Design review of a minibinder against TsaE

The target was the tRNA threonylcarbamoyladenosine biosynthesis protein TsaE from Candidatus Kuenenbacteria.

Target sequence: MVVKNLLATQSEKETTAFGRKFAGELKGAVVFGLTGDLGTGKTQFVKGLAKGLGVKENITSPTFVLMRTYRLKGKIENFVHIDCYRISSSDELLNFGLKEYIEEGKSIIAIEWAEKIKDILCIDTVWINFWHGGRENERRLEFKNLTIFKK

Starting binder: QSFISSKRFRIVIIILKLLVLYALEQGESYEEVMSEAREFLEENFPPREARKLFKKLRKEVKKDLKEEQ

In silico complex, binder last:
């Protein structure tokens, strides 16, 4: 399929490469809401974003610490990686300054399991749903923003 | 009732451009890919916004293809 709201990748490397290319197009603050089951490629996409933004550190999901911030050089000052897998409510993230990062408008924020905090995210959040494809290494990315205008 | 914010407009363009470029990289024809992109936009956005999005998409795709030379 050529153009729909879906991307099929055939490897972790392809998912990471797509995230890197996406980061190259970003000129200002963006919140990514990443949804989908374990192993569907959310963290691989985040690794790509981080690489495209110039983060040197290895990226792993901050499942237990909830949030990690990486300082950037340029107009976009921070890359913030959040994993909501273990949280019970969005209030847990308020203590880490998530709302302030969003309001400041100088950060790229990538949130795994973001449906758990949808109540505090803005309408302009870039929602991507991830799932397994039909083949072992195939992953599917569904871009929800292509139709949010209707709602 | 509805209109596309400047930020959402940019996000839609970025996503569609990346999807288009991926399809072209897989060897699909430019005419078919762009025709399908236009149809997708017309199905999912009001006519005026779909035309604006498509014009911008086409321009950005052409720009990116030139830069890869």
């Amino acid at each position: 399929m050529v153009v729909k709201n879906l991307l099929a990748t055939q490897s972790e490397k392809e998912t990471t490469a797509f995230g890197r290319k996406f980061a190259g197009e970003l000129k200002g603050a963006v919140v990514f809401g990443l949804t989908g089951d374990l192993g569907t490629g959310k963290t691989q996409f985040v690794k790509g974003l981080a690489k495209g933004l110039g983060v040197k550190e290895n990226i792993t999901s901050p499942t237990f610490v909830l949030m990690r911030t990486y300082r950037l050089k340029g107009k976009i000052e921070n890359f913030v990686h959040i994993d909501c897998y273990r949280i019970s409510s969005s209030d847990e993230l308020l203590n880490f300054g998530l709302k302030e990062y969003i309001e400041e408008g100088k950060s790229i924020i990538a949130i795994e399991w973001a449906e758990k905090i949808k109540d505090i995210l803005c309408i302009d959040t870039v929602w991507i749903n991830f799932w397994h494809g039909g083949r072992e290494n195939e992953r599917r990315l569904e871009f929800k923003n292509l139709t949010i205008f209707k709602k | 009732q509805s209109f596309i914010s400047s930020k959402r407009f940019r996000i839609v363009i970025i996503i569609l451009k990346l999807l288009v470029l991926y399809a072209l990289e897989q060897g699909e024809s430019y005419e078919e890919v762009m025709s399908e992109a236009r149809e997708f936009l017309e199905e999912n956005f009001p006519p005026r916004e779909a035309r604006k999005l498509f014009k911008k998409l086409r321009k950005e795709v052409k720009k990116d293809l030139k830069e890869e030379q």

All structures and binding outcomes here were computed, and none was checked by experiment.

1. With threonine in place of the binder's Ile15 and phenylalanine in place of its Tyr22, predicted binding improved. Both sat on the first helix. Thr15 kept isoleucine's packing against target Phe22, Phe143 and Leu146 and added a hydrogen bond to Asn145, suggesting that a small polar group suited the edge of this hydrophobic patch. Binder Phe22 gave up tyrosine's hydrogen bonds to target Glu14 and the Ala8 backbone but packed against Leu7 and Glu14. Both mutations were carried forward, making this mutant the incumbent.

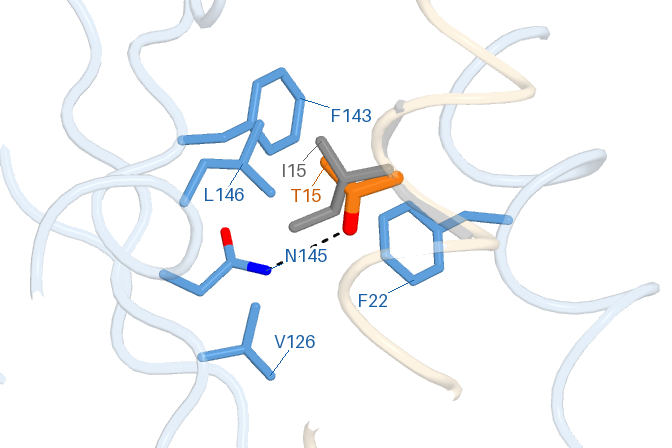
Threonine (orange) in place of Ile15 (gray), with target Phe22, Phe143, Asn145 and Leu146 in blue. The close-ups each come from a single predicted structure, whose polar contacts are dashed; the text counts only contacts that most of the models share.

2. Glutamine in place of Arg8, threonine in place of Leu18, tyrosine in place of Phe45 and arginine in place of Asp64 probably bound tighter than the incumbent, by prediction. On the third helix, Arg64 turned a like-charge approach to target Glu25 into a salt bridge, while the loop residue Tyr45 gained a hydrogen bond to the target's Leu146 backbone. Gln8 stayed against target Ile123 and Phe149, ceding the Asp124 salt bridge to binder Lys7. Thr18 still touched target Phe18 and Phe22. No single mutation could be credited, and all four passed into the new incumbent.

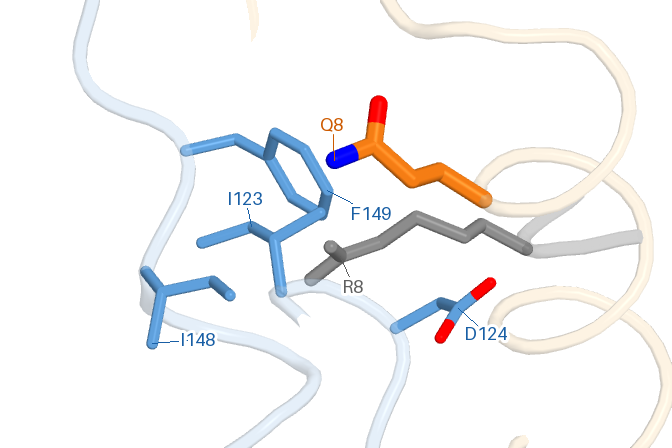
Glutamine in place of Arg8, near target Ile123, Asp124 and Phe149.

3. Relative to the incumbent, isoleucine in place of both Glu42 and Glu68 was predicted to bind about the same. Position 42 had no steady contact either way. Ile68 lost glutamate's salt bridge to target Lys21, which therefore seemed dispensable. The incumbent stayed.

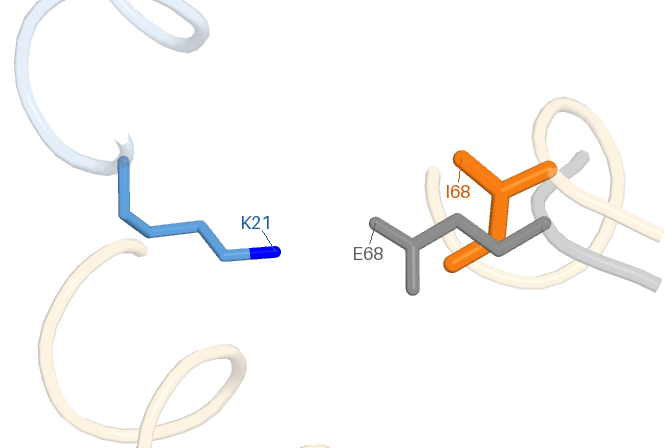
Isoleucine in place of Glu68, with target Lys21.

4. For predicted binding, lysine in place of Gln8, methionine in place of Leu19, lysine in place of Glu43 and phenylalanine in place of Tyr45 were together detrimental. Leu19, on the first helix, had packed against target Val2, Phe18 and Phe143; the more flexible methionine missed Val2. Lys8 traded packing on target Ile123 and Phe149 for a hydrogen bond to the Asn145 backbone, and Phe45 lacked tyrosine's hydrogen bond. Position 43 stayed out of contact. Any of these losses could have mattered, and the mutant was dropped.

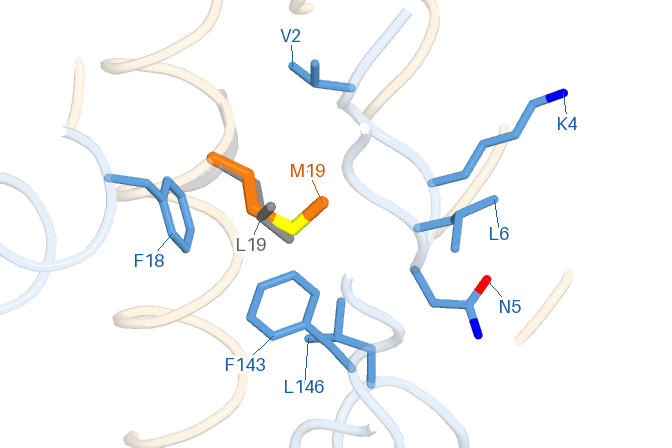
Methionine in place of Leu19, near target Val2, Phe18 and Phe143.

5. The binder received tyrosine in place of Lys7, asparagine in place of Leu19, lysine in place of Glu25 and phenylalanine in place of Tyr45. The predicted outcome was a steep decline. No reliable bound arrangement emerged, so explanations rested on the old contacts. Asparagine would have put a polar amide among hydrophobic target side chains, and the salt bridges from binder positions 7 and 25 to target Asp124 and Lys21 could no longer form.

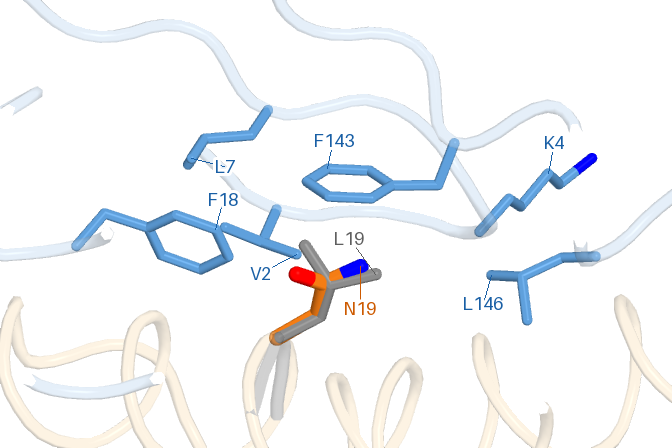
Asparagine in place of Leu19, overlaid on the incumbent's pose near target Val2, Phe18 and Phe143.

6. Valine in place of Ile11 and aspartate in place of Leu16 sharply decreased predicted affinity. The mutant could not be placed on the target with confidence. Ile11 had rested on target Val30 and Leu16 on target Leu146. A charge against leucine seemed more disruptive than the loss of one carbon, though the two were not separated.

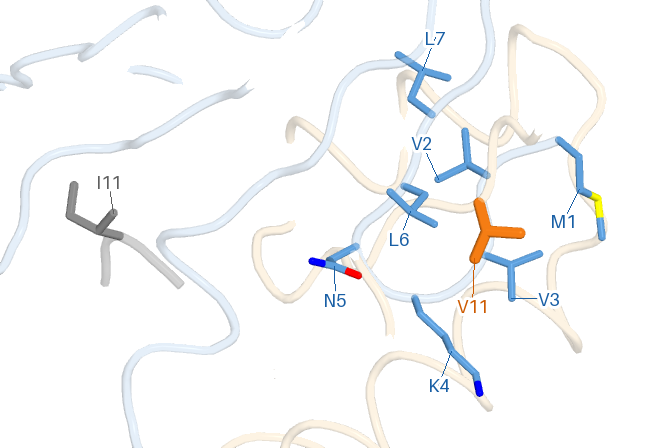
Valine in place of Ile11, overlaid on the incumbent's pose, with target Met1 through Leu7.

7. Under arginine in place of Thr15, isoleucine in place of Leu16, serine in place of Glu43 and tryptophan in place of Tyr45, predicted binding was severely impaired. The complex was too uncertain for new contacts to be read. The space among target Phe22, Phe143 and Leu146 had held isoleucine and threonine at binder position 15, and a long, charged arginine plausibly did not fit.

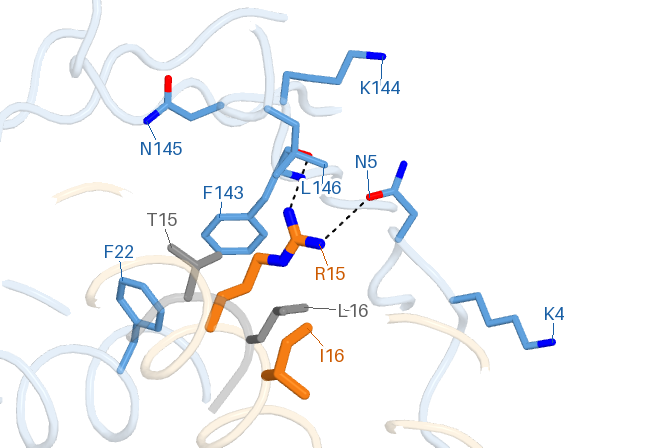
Arginine in place of Thr15 and isoleucine in place of Leu16, near target Phe22, Phe143, Asn145 and Leu146.

8. Phenylalanine in place of Gln8, leucine in place of Val12, alanine in place of Leu19 and lysine in place of Asn44 were predicted to bind far more loosely than the incumbent. The binder shifted, and its positions 12, 15 and 16 all came off target Leu146. Ala19 reached only target Leu6, Phe8 lay against target Asn145, and position 44 remained marginal. Shrinking Leu19 may have removed an anchor.

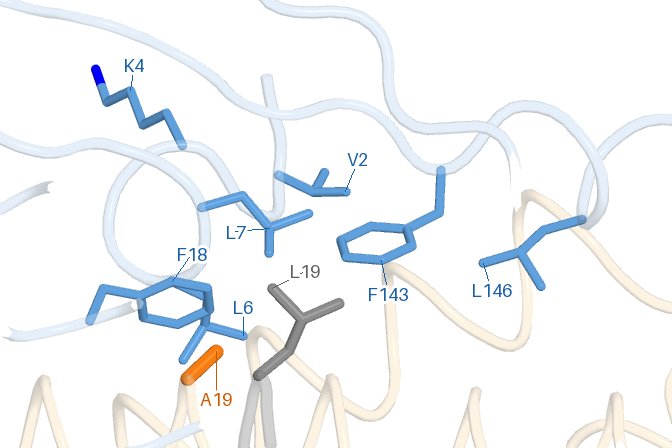
Alanine in place of Leu19, near target Leu6, Phe18 and Phe143.

9. Compared with the incumbent, lysine in place of Ile11, valine in place of both Thr18 and Leu19, and tyrosine in place of Glu43 were expected to bind much worse. The binder moved, with Lys11 touching target Val126 instead of Val30 and Val19 exchanging target Val2 for Leu6 and Leu7. Val18 spread onto target Lys21 and Glu25, and Tyr43 reached target Val3. These gains apparently did not offset the displacement, which also parted binder Ile4 from target Phe149.

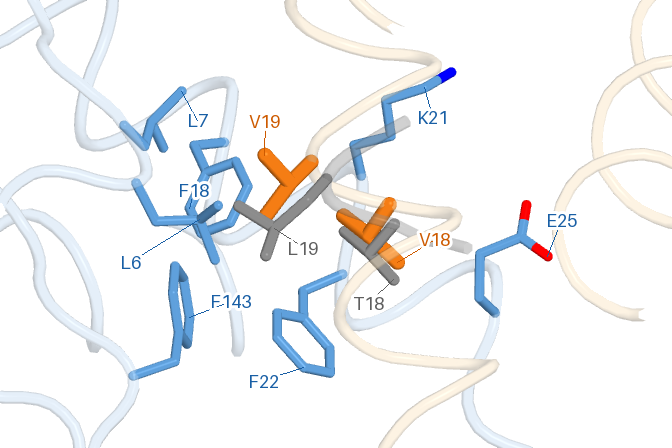
Valine in place of Leu19 and Thr18, near target Leu6, Leu7, Phe18, Phe22 and Phe143.

10. As far as predicted binding went, glycine in place of Phe22 and aspartate in place of Glu43 were highly detrimental. The binder's ring had covered target Leu7, Glu14, Ala17, Phe18 and Lys21, whereas glycine only grazed Lys21. Asp43 scarcely met the target, so the likelier cause was the lost ring, perhaps compounded by glycine's tendency to weaken helices.

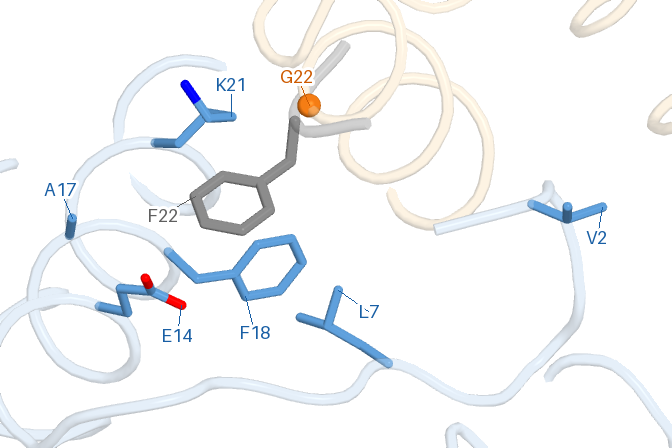
Glycine in place of Phe22, near target Leu7, Glu14, Ala17, Phe18 and Lys21.

11. Isoleucine in place of Val12 and lysine in place of Glu36 brought essentially no change in predicted binding. Ile12 packed on target Leu146 as valine had. On the second helix, Lys36 lost glutamate's contact with target Val3 and only brushed Val2, suggesting that this position contributed little. Neither was kept.

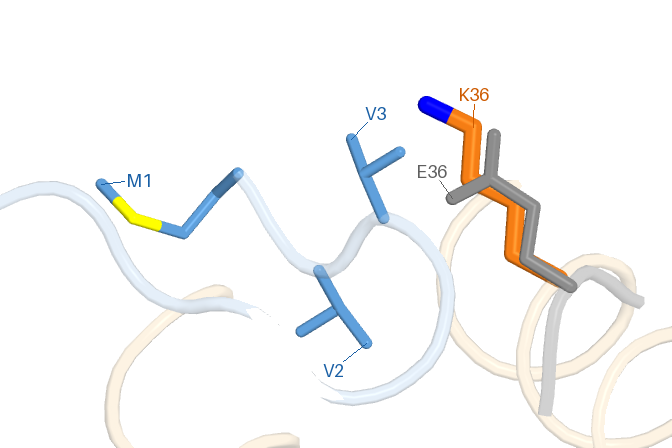
Lysine in place of Glu36, near target Met1, Val2 and Val3.

12. Isoleucine in place of Leu16 and lysine in place of Leu19 greatly decreased the binder's computed affinity. Ile16 retained target Leu146. Lys19 still lay along target Phe18 and Phe143 and hydrogen-bonded to the backbone of Val2, Lys4 and Leu6. Those bonds probably failed to repay the cost of bringing a charge into a hydrophobic site.

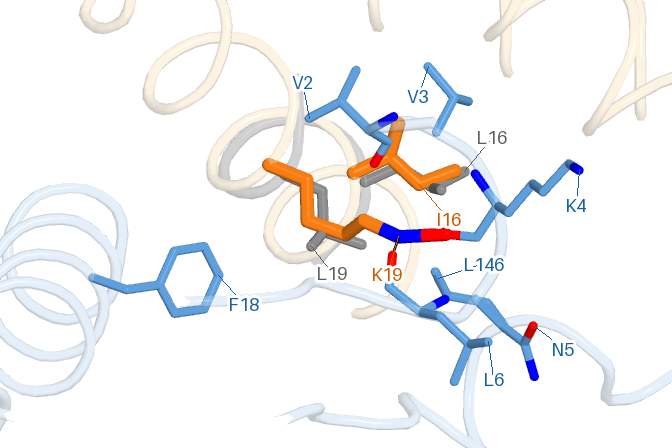
Lysine in place of Leu19 and isoleucine in place of Leu16, near target Val2, Lys4, Leu6, Phe18 and Leu146.

13. Modelled binding with proline in place of Leu19 and arginine in place of Glu25 was badly impaired. No trustworthy complex resulted. Proline could have bent the main binding helix as well as removing leucine's packing, and arginine would have set a positive charge where glutamate had paired with target Lys21.

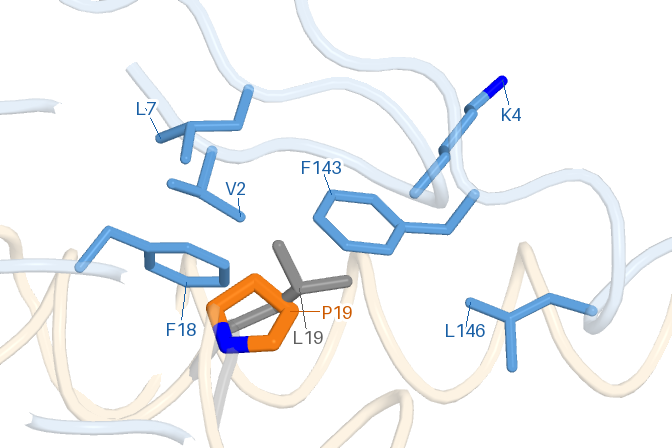
Proline in place of Leu19, overlaid on the incumbent's pose near target Val2, Phe18 and Phe143.

14. Phenylalanine in place of Lys7 and lysine in place of Ala23 probably bound more loosely than the incumbent, according to the prediction. Phe7 touched target Asp124 but could not form a salt bridge. Ala23 had fitted against target Val2, whereas Lys23 merely skimmed Leu6 and Leu7. Binder Glu28 and Glu36 also lost target Met1 and Val3, so the long lysine may have disturbed the target's N-terminus.

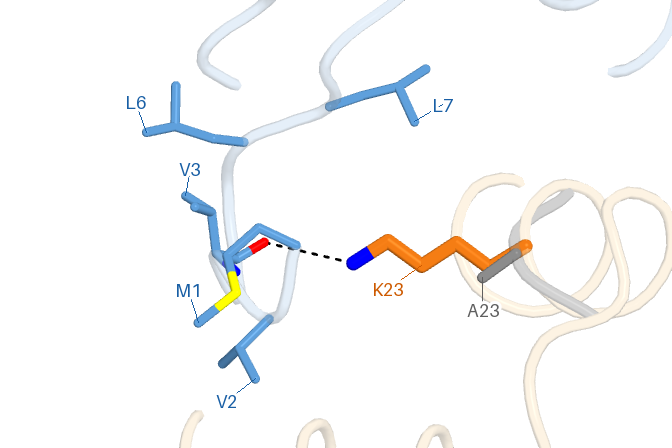
Lysine in place of Ala23, near target Met1, Val2, Val3, Leu6 and Leu7.

15. Against the incumbent, glutamine in place of both Lys7 and Glu36 was expected to bind about equally well. Gln7 stayed against target Asp124 without the salt bridge, and Gln36 slipped off target Val3. The bridge thus appeared optional, and its loss alone was unlikely to explain the previous mutant. The incumbent was retained.

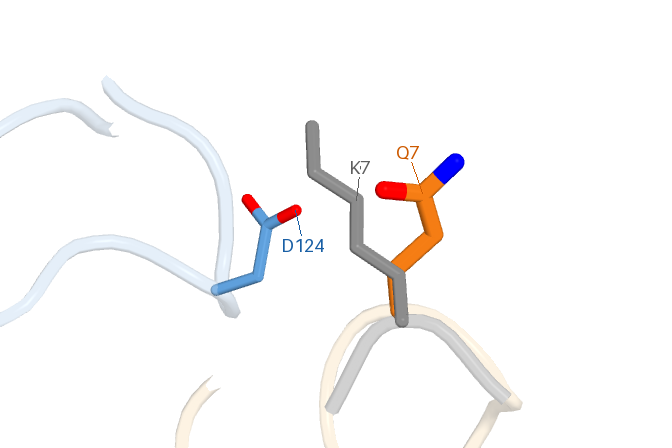
Glutamine in place of Lys7, with target Asp124.

16. For predicted binding, leucine in place of Lys17 and aspartate in place of Glu43 were neutral. Leu17 preserved packing on target Glu25 while giving up the salt bridge, and Asp43 made no lasting contact. Neither was adopted, but the tolerance of Asp43 pointed more firmly to glycine as the problem in mutant 10.

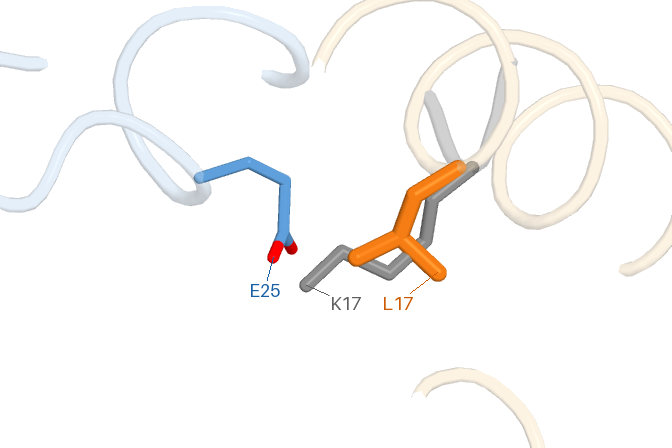
Leucine in place of Lys17, with target Glu25.

17. The binder was given phenylalanine in place of both Val12 and Lys17, and the predicted result was a decline. Phe12 kept target Leu146 and added Phe149, while Phe17 packed on target Glu25 without a salt bridge. The contacts did not explain this well, since Leu17 had lost that bridge harmlessly. The rings may simply have been too bulky.

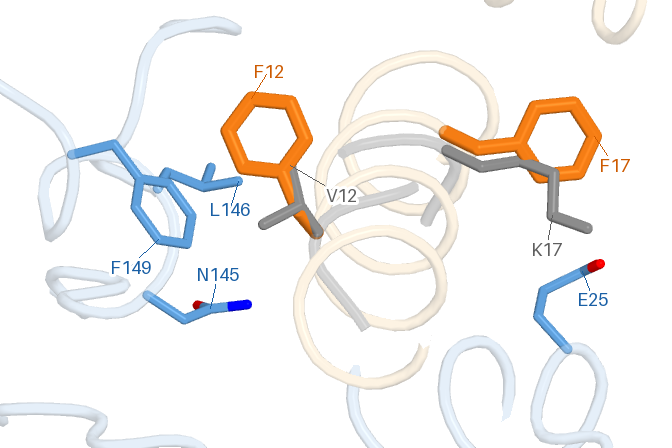
Phenylalanine in place of Val12 and Lys17, near target Glu25, Leu146 and Phe149.

18. Valine in place of both Thr18 and Leu19 lowered predicted affinity substantially. Val18 added contacts with target Lys21 and Glu25, but the short, branched Val19 lost target Val2 and Phe18, keeping only Phe143. Binder Ile11 and Ile14 also lost their packing. The pair therefore sufficed for a large drop without the other mutations of mutant 9, and an underfilled site at position 19 was the likelier reason.

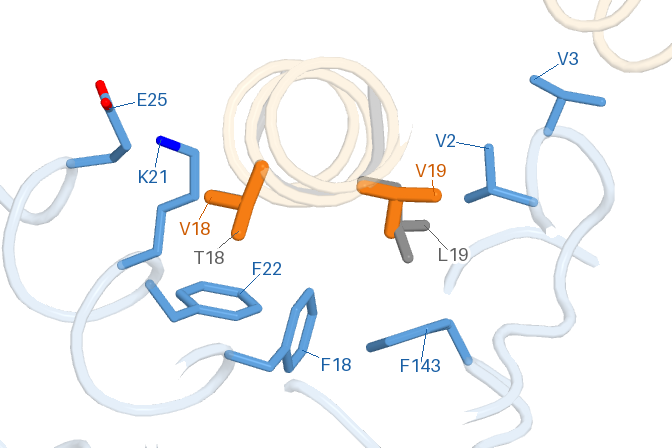
Valine in place of Leu19 and Thr18, near target Val2, Phe18, Lys21, Glu25 and Phe143.

19. With glutamate in place of Ile4, alanine in place of Lys17, tyrosine in place of Leu21 and serine in place of Glu42, predicted binding was greatly impaired. Glu4 lost isoleucine's hydrophobic contact with target Phe149, and Ala17 hardly reached target Glu25. Tyr21 packed on target Lys21 as leucine had, but binder Phe22 lost touch with that lysine. Ser42 stayed clear of the target. Several small losses may have added up, though the contacts singled out no cause.

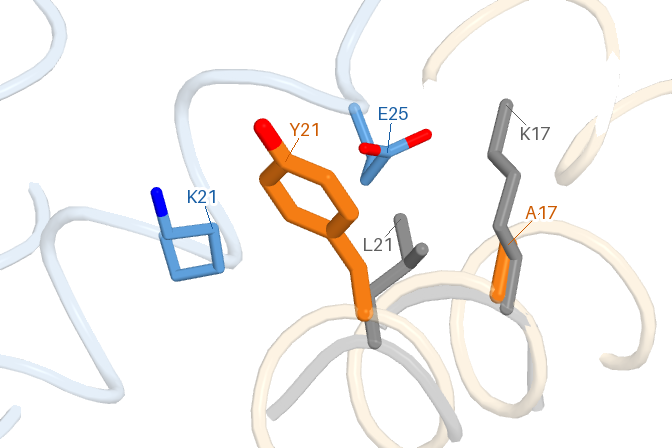
Tyrosine in place of Leu21 and alanine in place of Lys17, near target Lys21 and Glu25.

The best design was mutant 2, carrying Gln8, Thr15, Thr18, Phe22, Tyr45 and Arg64. It was predicted, with a confidently modelled interface, to bind far better than the starting binder.

Final binder: QSFISSKQFRIVIITLKTLVLFALEQGESYEEVMSEAREFLEENYPPREARKLFKKLRKEVKKRLKEEQ

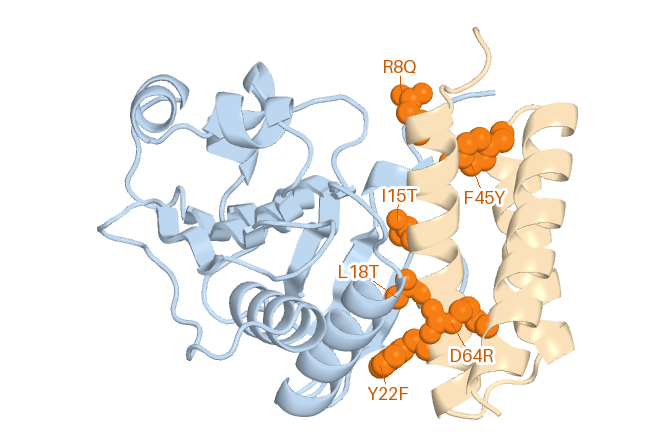
The final complex, with the target in pale blue, the binder in pale orange and the side chains that differ from the start as orange spheres.

The predictions favored an intact first helix with closely fitted side chains against the target's Phe18, Phe22, Phe143 and Leu146. On the binder, that meant leucine at 19, an aromatic ring at 22, compact threonines at 15 and 18, valine or isoleucine at 12 and leucine at 16. Every mutant that replaced Leu19 fared worse, although none changed it alone. The best design also kept hydrophobic residues at 4 and 11 and a small one at 23.

At the rim, the favored combination included Tyr45 bonding to the target's Leu146 backbone and Arg64 opposite target Glu25. The salt bridges from binder positions 7, 17 and 68 were each dispensable, whereas charge reversal at binder Glu25 appeared only in much poorer mutants. The predictions argued against charges at binder positions 15, 16 and 19, glycine or proline within the binding helix, and extra bulk on the assumption that more contact would mean tighter binding.